Nanobody design against a Hypocreales CST complex subunit

The target is a telomere capping, CST complex subunit-domain-containing protein from Hypocreales, and its site poses a problem of mixed chemistry. Nonpolar and aromatic side chains on several strands and a short helix lie among charged groups, beside a proline-rich N-terminal loop. A binder has to cover the nonpolar surface while leaving each polar group either a partner or access to water. The binder here is a 126-residue nanobody.

Target sequence: MSRGPPPSKLCFLSQVPAQKTGVKVRFLGCVTSYDTQTATVHLGHVYPRGTNVLVAVDLHLVLETMKPGMTDVGEWVNVVGYVEDGRVQALMIWSTGPLDVGEYERAVEEAMALG

Starting nanobody: DVQLVESGGGLVQAGGSLRLSCAASGFTFSNHAMYWGRQAPGKGREWVSGISRLGGYKAYASSVKGRFTISRDNAKNTLYLQMNNLKPEDTALYYCVKIEGYFSLLSEDGALIEYWGQGTQVTVSS

Predicted starting complex, target first:
């Protein structure tokens, strides 16, 4: 398993700024703002408690595939993309559908403990 | 069937140039953003450059910015990577990747399913 694109690293949004440039990440975040001129969304997810991290996500490569409303403040979206200088170049973005954020947080913690 | 076939690799001296091509078939090429990746022994797999579906936006990894240019010709279903001022560190197998749209598939374990070519080897001698 050494050819082709690498698998994404599932992590909490709060961990994204610490990832090295070039790492492919997958995370969940809530839209806090959207700048239409730069096609950049800022996502947050307060977990663990006490974190206050926003991640800028460049949407240019996925704009034409997005559904209306995905950039509305308060929407929860999943992102897969590459880290570049603490920002994320999105390759895929999708809405969660019905979401229990607490169940998500527990599932990610369990996945990280196993690997 | 999605097929991506890379070409244009080869052996080149440091400071030289190469132009890679990726011929796409089996999907509507102009509906998809695309990117180039590369894999070198000991360095793992890196993202190199991406391009929006009409070519209006281009992104580059910091390691190649200013030296590499991504482009596409939607009439010919072909993605390109112009590589200038090549360095030995650029030695790698280069492959193109189809960026999935809204309906892209995840595997049952949640991993992103991606379509990519077999690659073309670029070797830069010092």
């Amino acid at each position: 398993m050494s050819r082709g694109p690498p698998p994404s690293k599932l992590c909490f949004l709060s961990q994204v700024p610490a990832q090295k440039t070039g790492v492919k990440v997958r995370f969940l975040g809530c839209v806090t703002s959207y700048d239409t001129q730069t096609a950049t969304v800022h996502l947050g997810h307060v977990y663990p408690r006490g974190t206050n991290v926003l991640v800028a996500v460049d949407l240019h490569l996925v704009l034409e595939t997005m559904k209306p409303g995905m950039t509305d403040v308060g929407e929860w979206v999943n992102v897969v993309g590459y880290v570049e200088d603490g920002r994320v170049q999105a390759l895929m973005i999708w809405s969660t559908g019905p979401l229990d954020v607490g169940e998500y947080e527990r599932a990610v913690e369990e996945a990280m403990a196993l690997g | 069937d999605v097929q991506l076939v890379e070409s244009g690799g080869g052996l080149v001296q440091a400071g030289g140039s190469l132009r890679l091509s990726c011929a796409a078939s089996g999907f509507t090429f102009s509906n998809h953003a695309m990117y180039w990746g590369r894999q070198a022994p000991g360095k793992g797999r890196e993202w190199v450059s991406g391009i929006s579906r009409l070519g209006g936006y281009k992104a580059y990894a910091s390691s190649v910015k200013g030296r590499f240019t991504i482009s596409r010709d939607n009439a010919k279903n072909t993605l390109y990577l112009q590589m200038n001022n090549l360095k030995p560190e650029d030695t790698a197998l280069y492959y193109c990747v189809k960026i999935e749209g809204y309906f892209s598939l995840l595997s049952e374990d949640g991993a992103l399913i991606e379509y990519w070519g077999q690659g073309t080897q670029v070797t830069v001698s010092s």

All structures and binding outcomes below are computed, not measured. Numbering is sequential along each chain and follows no antibody scheme.

In the starting model, the binder's framework holds the target's N-terminal loop, while binder Tyr35, Trp47 and Ile99 cover a patch around target Tyr82 and Leu91. CDR2 meets the helix around target Leu61, and CDR3 reaches target Met92 and Trp94. Each candidate is built from and compared with the working design, the best so far, which is initially this nanobody.

1. Introduced into the working design, A33L+Y35N produces a large loss in predicted binding. Binder Ala33 originally rests against target Leu61, and binder Tyr35 against target Tyr82 and Leu91. The candidate has no reliable bound structure, so its new contacts are unknown. Leucine may crowd the first site, or the small, polar asparagine may leave the second uncovered.

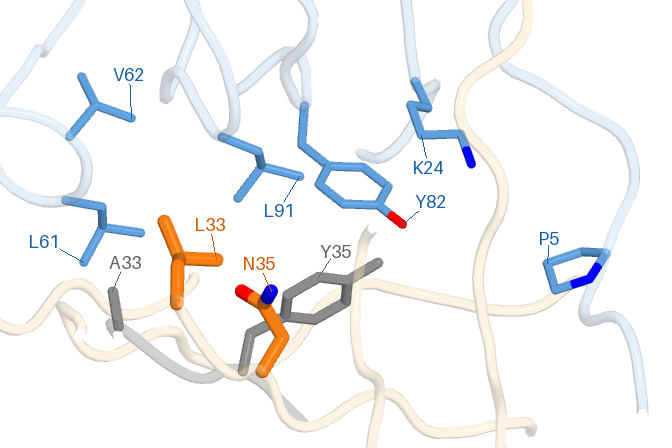
Y35N and A33L near target Leu61, Tyr82 and Leu91, with old side chains in gray, new ones in orange and target residues in blue. Only one of the repeated predictions is pictured each time, with dashes for its possible hydrogen bonds; the discussion ignores those that don't recur across predictions.

2. The Y35F+G50D variant is predicted to bind far less avidly than the working design. Phenylalanine keeps the ring that meets target Tyr82 and Leu91 but drops the hydroxyl, while aspartate adds bulk and charge where binder Gly50 grazes target Leu61. Burying that charge could be costly, though no dependable pose emerges and neither substitution is isolated.

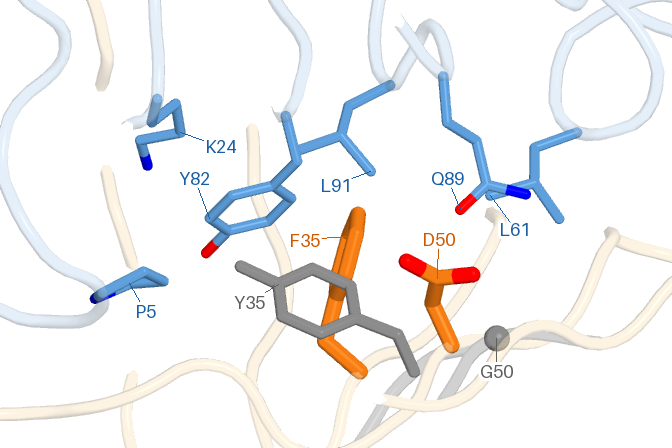
Y35F and G50D with target Leu61, Tyr82, Gln89 and Leu91.

3. Model output for Y57H+L112Y: severely impaired binding. In the working design, binder Tyr57 hydrogen-bonds to target Asp58 and Gln89 and lies against His60 and Leu61, while binder Leu112 contacts target Met92. The candidate's placement is uncertain. Histidine may lack the tyrosine's reach, and a rigid ring may not fit the leucine's space.

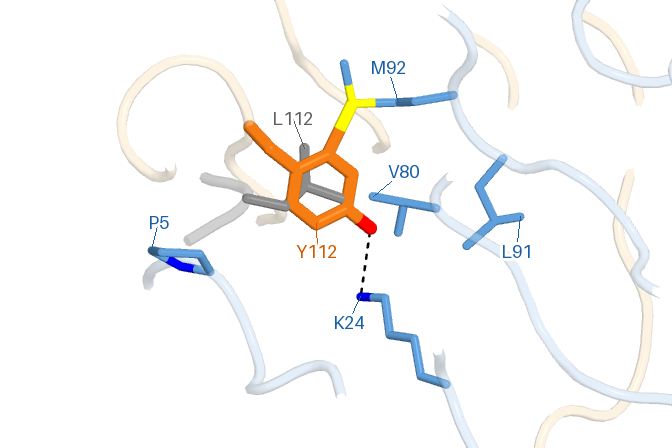
L112Y with target Val80, Leu91 and Met92.

4. The G101Y+L112R variant's affinity is estimated to be much lower than that of the working design. Binder Gly101, in marginal contact with target Thr65, acquires a large ring, and the leucine against target Met92 becomes a cation. Arginine seems a poor partner for methionine, but without a credible complex the cause remains open.

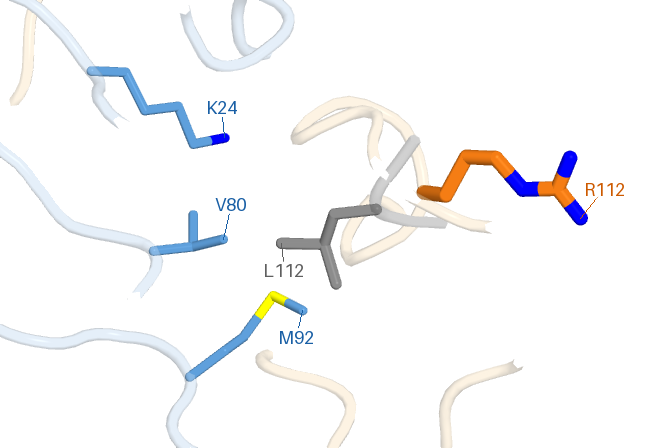
L112R with target Lys24, Val80 and Met92.

5. Our model suggests that V97M strongly hinders recognition of the target. Binder Val97 sits against the ring of target Pro5, and the methionine variant finds no well-defined binding position. Both side chains are nonpolar, so this single substitution points to shape: the space probably suits compact valine better than a longer chain.

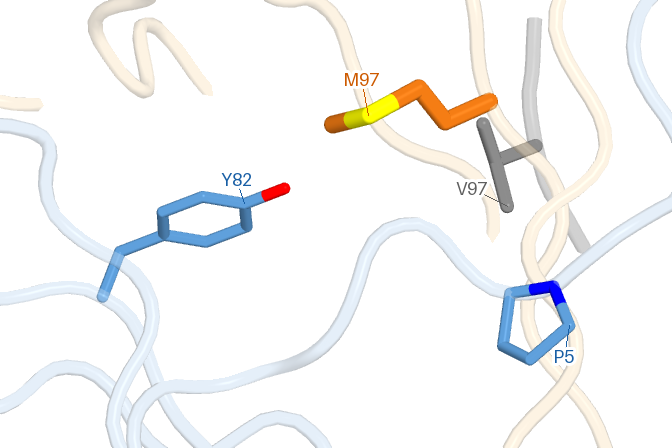
V97M with target Pro5 and Tyr82.

6. Introduced into the working design, G50D+S104R produces a steep drop in modelled binding. Binder Gly50 lies near target Leu61, and binder Ser104 contacts target Met92. Both small residues become larger and charged beside nonpolar groups, which may cause crowding or poor hydration. The resulting structure is too uncertain to check either idea.

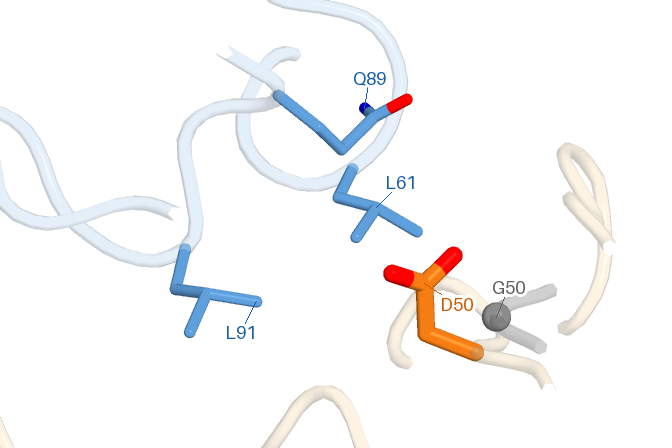
G50D with target Leu61, Gln89 and Leu91.

7. The Y35N+G101N variant is expected to bind much less avidly than the working design. It removes the aromatic cover from target Tyr82 and Leu91, adds an amide near target Thr65, and yields no trustworthy pose. Y35N is shared with candidate 1, which casts suspicion on the missing ring, although both candidates carry a second substitution.

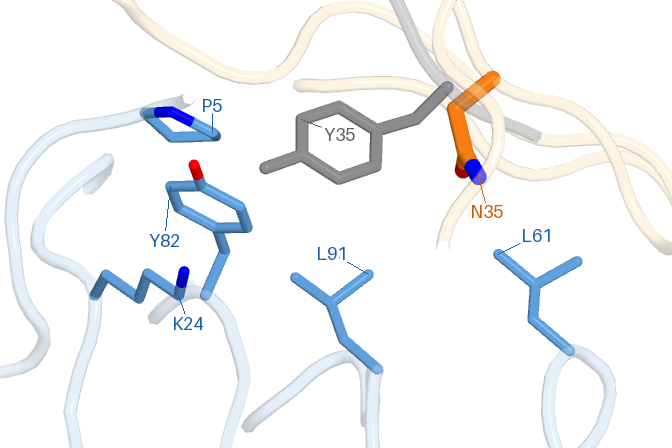
Y35N with target Leu61, Tyr82 and Leu91.

8. Model output for I99N: greatly impaired binding. Binder Ile99 spans target Leu61 and Leu91, whereas the asparagine variant cannot be placed with confidence. Asparagine is not much smaller, but its amide needs hydrogen bonds that leucine side chains cannot supply. This position probably depends on nonpolar contact.

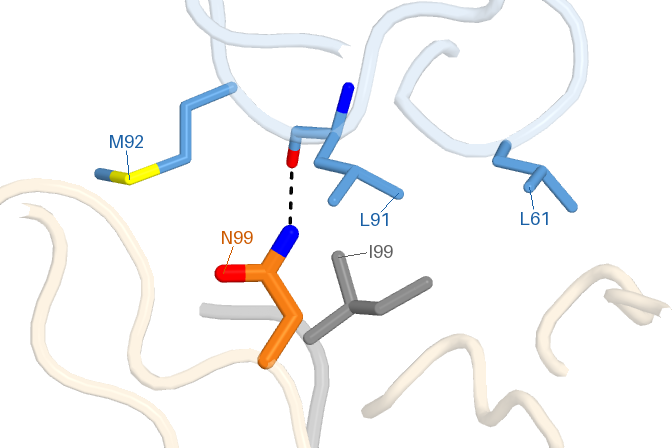
I99N with target Leu61, Leu91 and Met92.

9. The affinity of Y57H+A59K is estimated to be far below that of the working design. The tyrosine against target His60 and Leu61 is again shortened, and binder Ala59, just brushing target Gln89, becomes a long cation. No reliable new contacts can be read. A second loss involving Y57H suggests that the tyrosine matters, without proving it.

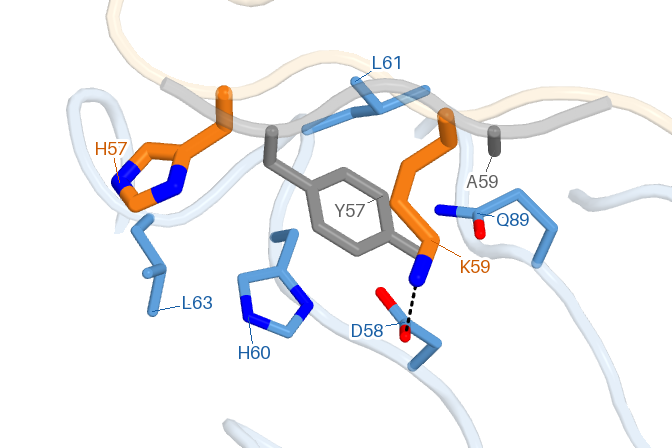
Y57H and A59K with target Asp58, His60, Leu61 and Gln89.

10. Our model suggests that R53P enhances recognition of the target. Binder Arg53 forms a salt bridge with target Glu64; proline gives this up but still rests against the glutamate. Binder Ser52 now packs against and hydrogen-bonds to that glutamate, and the backbone of binder Leu54 bonds to it too, while binder Ala33 loses contact with target Leu61. Proline may hold CDR2 in a shape that presents these donors, outweighing a flexible ion pair. R53P enters the working design.

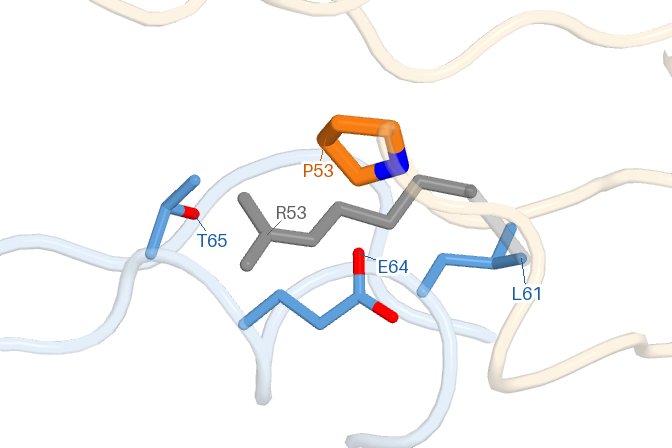
R53P with target Leu61, Glu64 and Thr65.

11. Introduced into the working design, Y57N+D109H produces a large loss in predicted binding. Binder Tyr57 by now lies across target His60, Leu63 and Glu64, a surface that asparagine is probably too small to cover. D109H also removes a negative charge at the edge of target Arg26. Either could matter, and the candidate has no convincing pose.

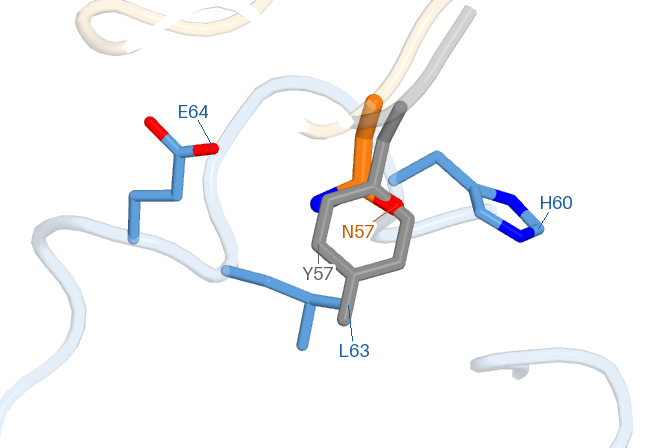
Y57N with target His60, Leu63 and Glu64.

12. The K58T+E108T variant is predicted to bind more avidly than the working design. Binder Lys58 only grazes target His60, and its replacement only grazes His60 and Leu61. Binder Glu108 has a faint contact with target Arg26, while the threonine there has no consistent partner. These contacts do not explain the gain. Both substitutions are carried forward.

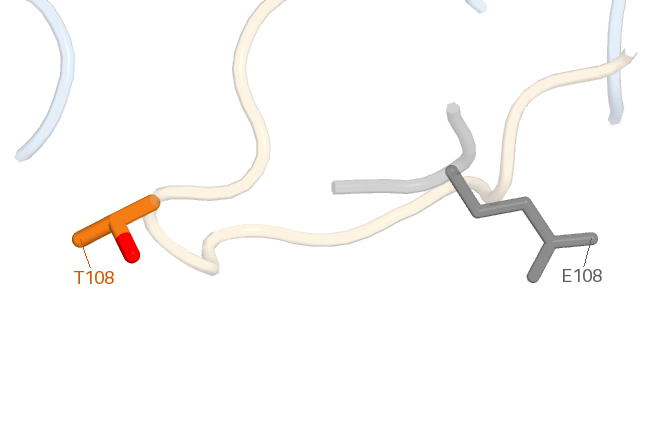
E108T, with the old binder laid onto the new pose and no target residue close enough to be drawn.

13. Model output for I99V+L105P: severely impaired binding. Binder Ile99 contacts target Leu91, but the shorter valine meets target Met92 instead. Proline replaces a leucine that has no stable contact and only skims target Asn78, Trp94 and Thr96. Elsewhere, binder Tyr95 and Val97 lose their packing against target Gly4 and Pro5, respectively, and binder Gly110 loses its backbone hydrogen bond to target Arg26. Such scattered losses suggest a shift in how CDR3 sits, which either substitution could cause.

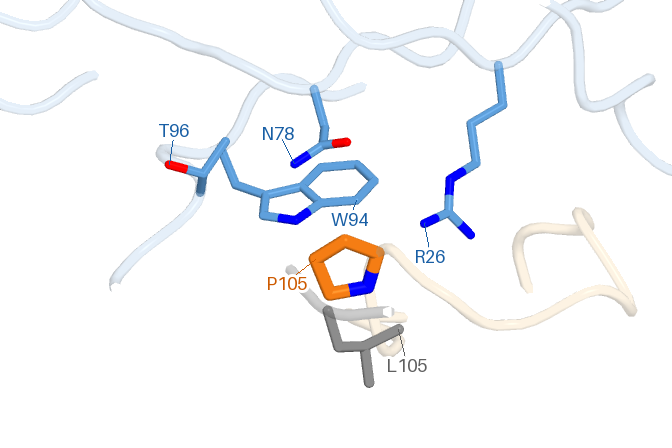
L105P with target Arg26, Asn78, Trp94 and Thr96.

14. The Y35Q+S104G variant's affinity is estimated to be much lower than that of the working design. Binder Tyr35 at this stage hydrogen-bonds to target Tyr82 as well as covering it and Leu91, whereas binder Ser104 only brushes target Trp94 and Ser95. The new complex is poorly defined. Losing the ring is a plausible cause, though glycine could also loosen CDR3.

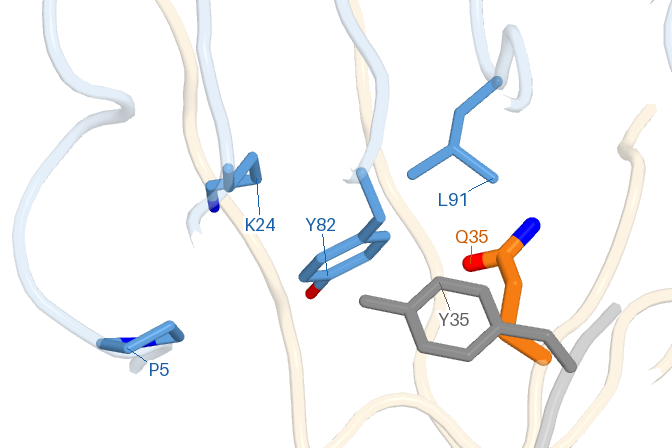
Y35Q with target Pro5, Lys24, Tyr82 and Leu91.

15. Our model suggests that L105I does not appreciably affect recognition of the target. Binder Leu105 has no lasting partner, and isoleucine picks up a contact with target Gly97. That contact apparently adds little, and the substitution is not kept.

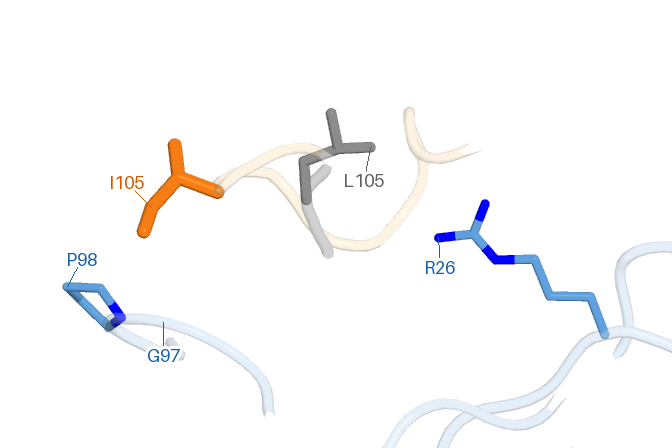
L105I with target Arg26, Gly97 and Pro98.

16. Introduced into the working design, G50M produces a large loss in computed binding. Binder Gly50 makes only glancing contact with target Leu61, yet the methionine variant has no dependable pose. Together with the two G50D candidates, this suggests that there is little room for a bulky side chain, whether charged or nonpolar.

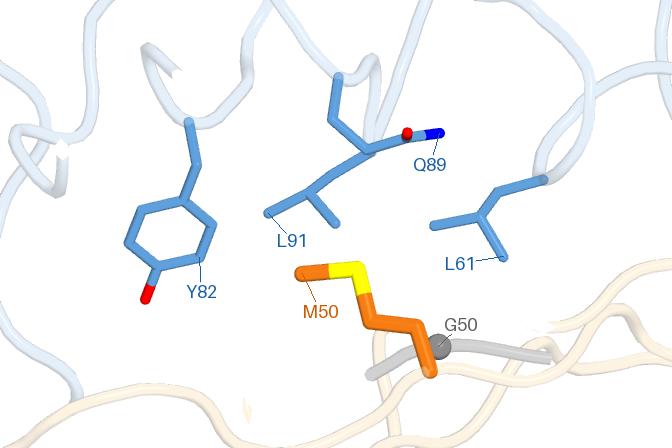
G50M with target Leu61, Tyr82, Gln89 and Leu91.

17. The L54S+G101Q variant is expected to bind more avidly than the working design. Binder Ser54 keeps the backbone hydrogen bond to target Glu64 and replaces leucine's packing with a side-chain hydrogen bond, a natural match for a carboxylate. Where glycine scarcely reaches target Met92, binder Gln101 lies against it and hydrogen-bonds to the backbone of target Leu91. The backbone of binder Thr108 also gains a bond to target Trp94. In exchange, binder Ser52 loses contact with target Leu61, and binder Gly56 loses its backbone bond to target Glu64. Either substitution could account for the gain, and both are kept.

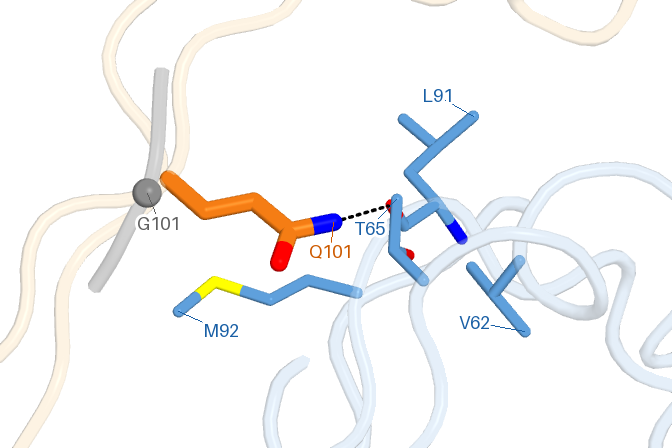
G101Q with target Val62, Thr65, Leu91 and Met92.

18. Model output for G110A+E114L: greatly impaired binding. Binder Gly110 hydrogen-bonds through its backbone to target Arg26, and binder Glu114 rests on target Pro5 while forming a salt bridge with target Lys24. Leucine cannot form that bridge, and alanine may disfavor a backbone shape open to glycine. No reliable structure separates these explanations.

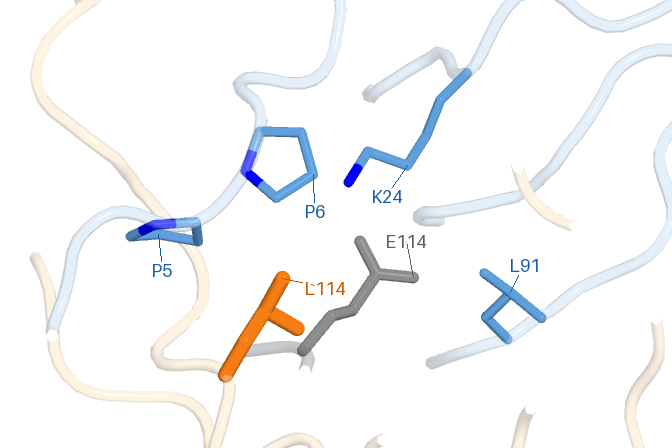
E114L with target Pro5, Pro6, Lys24 and Leu91.

The best design overall is candidate 17, which carries R53P+L54S+K58T+G101Q+E108T. It is predicted to bind far better than the starting nanobody, and its interface is modelled with confidence.

Final nanobody: DVQLVESGGGLVQAGGSLRLSCAASGFTFSNHAMYWGRQAPGKGREWVSGISPSGGYTAYASSVKGRFTISRDNAKNTLYLQMNNLKPEDTALYYCVKIEQYFSLLSTDGALIEYWGQGTQVTVSS

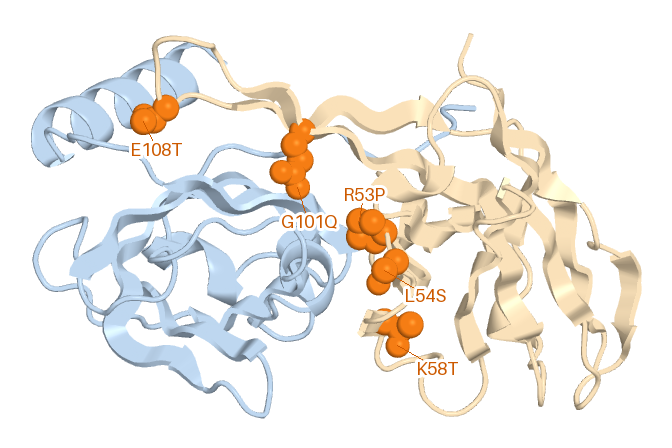
The whole final complex, with the target in pale blue, the binder in pale orange and the side chains that differ from the start as orange spheres.

The predictions favor a closely fitted nonpolar center: compact Val97 on the binder against target Pro5, hydrophobic Ile99 against target Leu91, and glycine at binder position 50. Single substitutions support each of these. Paired substitutions suggest, less firmly, keeping binder Tyr35 over target Tyr82 and Leu91, binder Tyr57 along the target helix, and binder Leu112 against target Val80, Leu91 and Met92.

Around that center, the predictions favor well-placed polar partners. Target Glu64 is met by the hydroxyl and backbone donors of binder Ser52 and Ser54, flanking Pro53, and the amide of binder Gln101 reaches the backbone of target Leu91. In the final model, binder Asp109 and Glu114 pair with target Arg26 and Lys24, while binder Phe103 and Thr108 engage target Trp94. Framework Gln39, Arg45, Tyr95, Trp116 and Gln118 hold the target's N-terminal loop, though no candidate tests them.

The predictions argue against adding bulk at binder positions 50 and 97 or polarity at 99. More tentatively, they argue against replacing the tyrosines at 35 and 57, enlarging Leu112, or removing the acids that face the target's basic residues.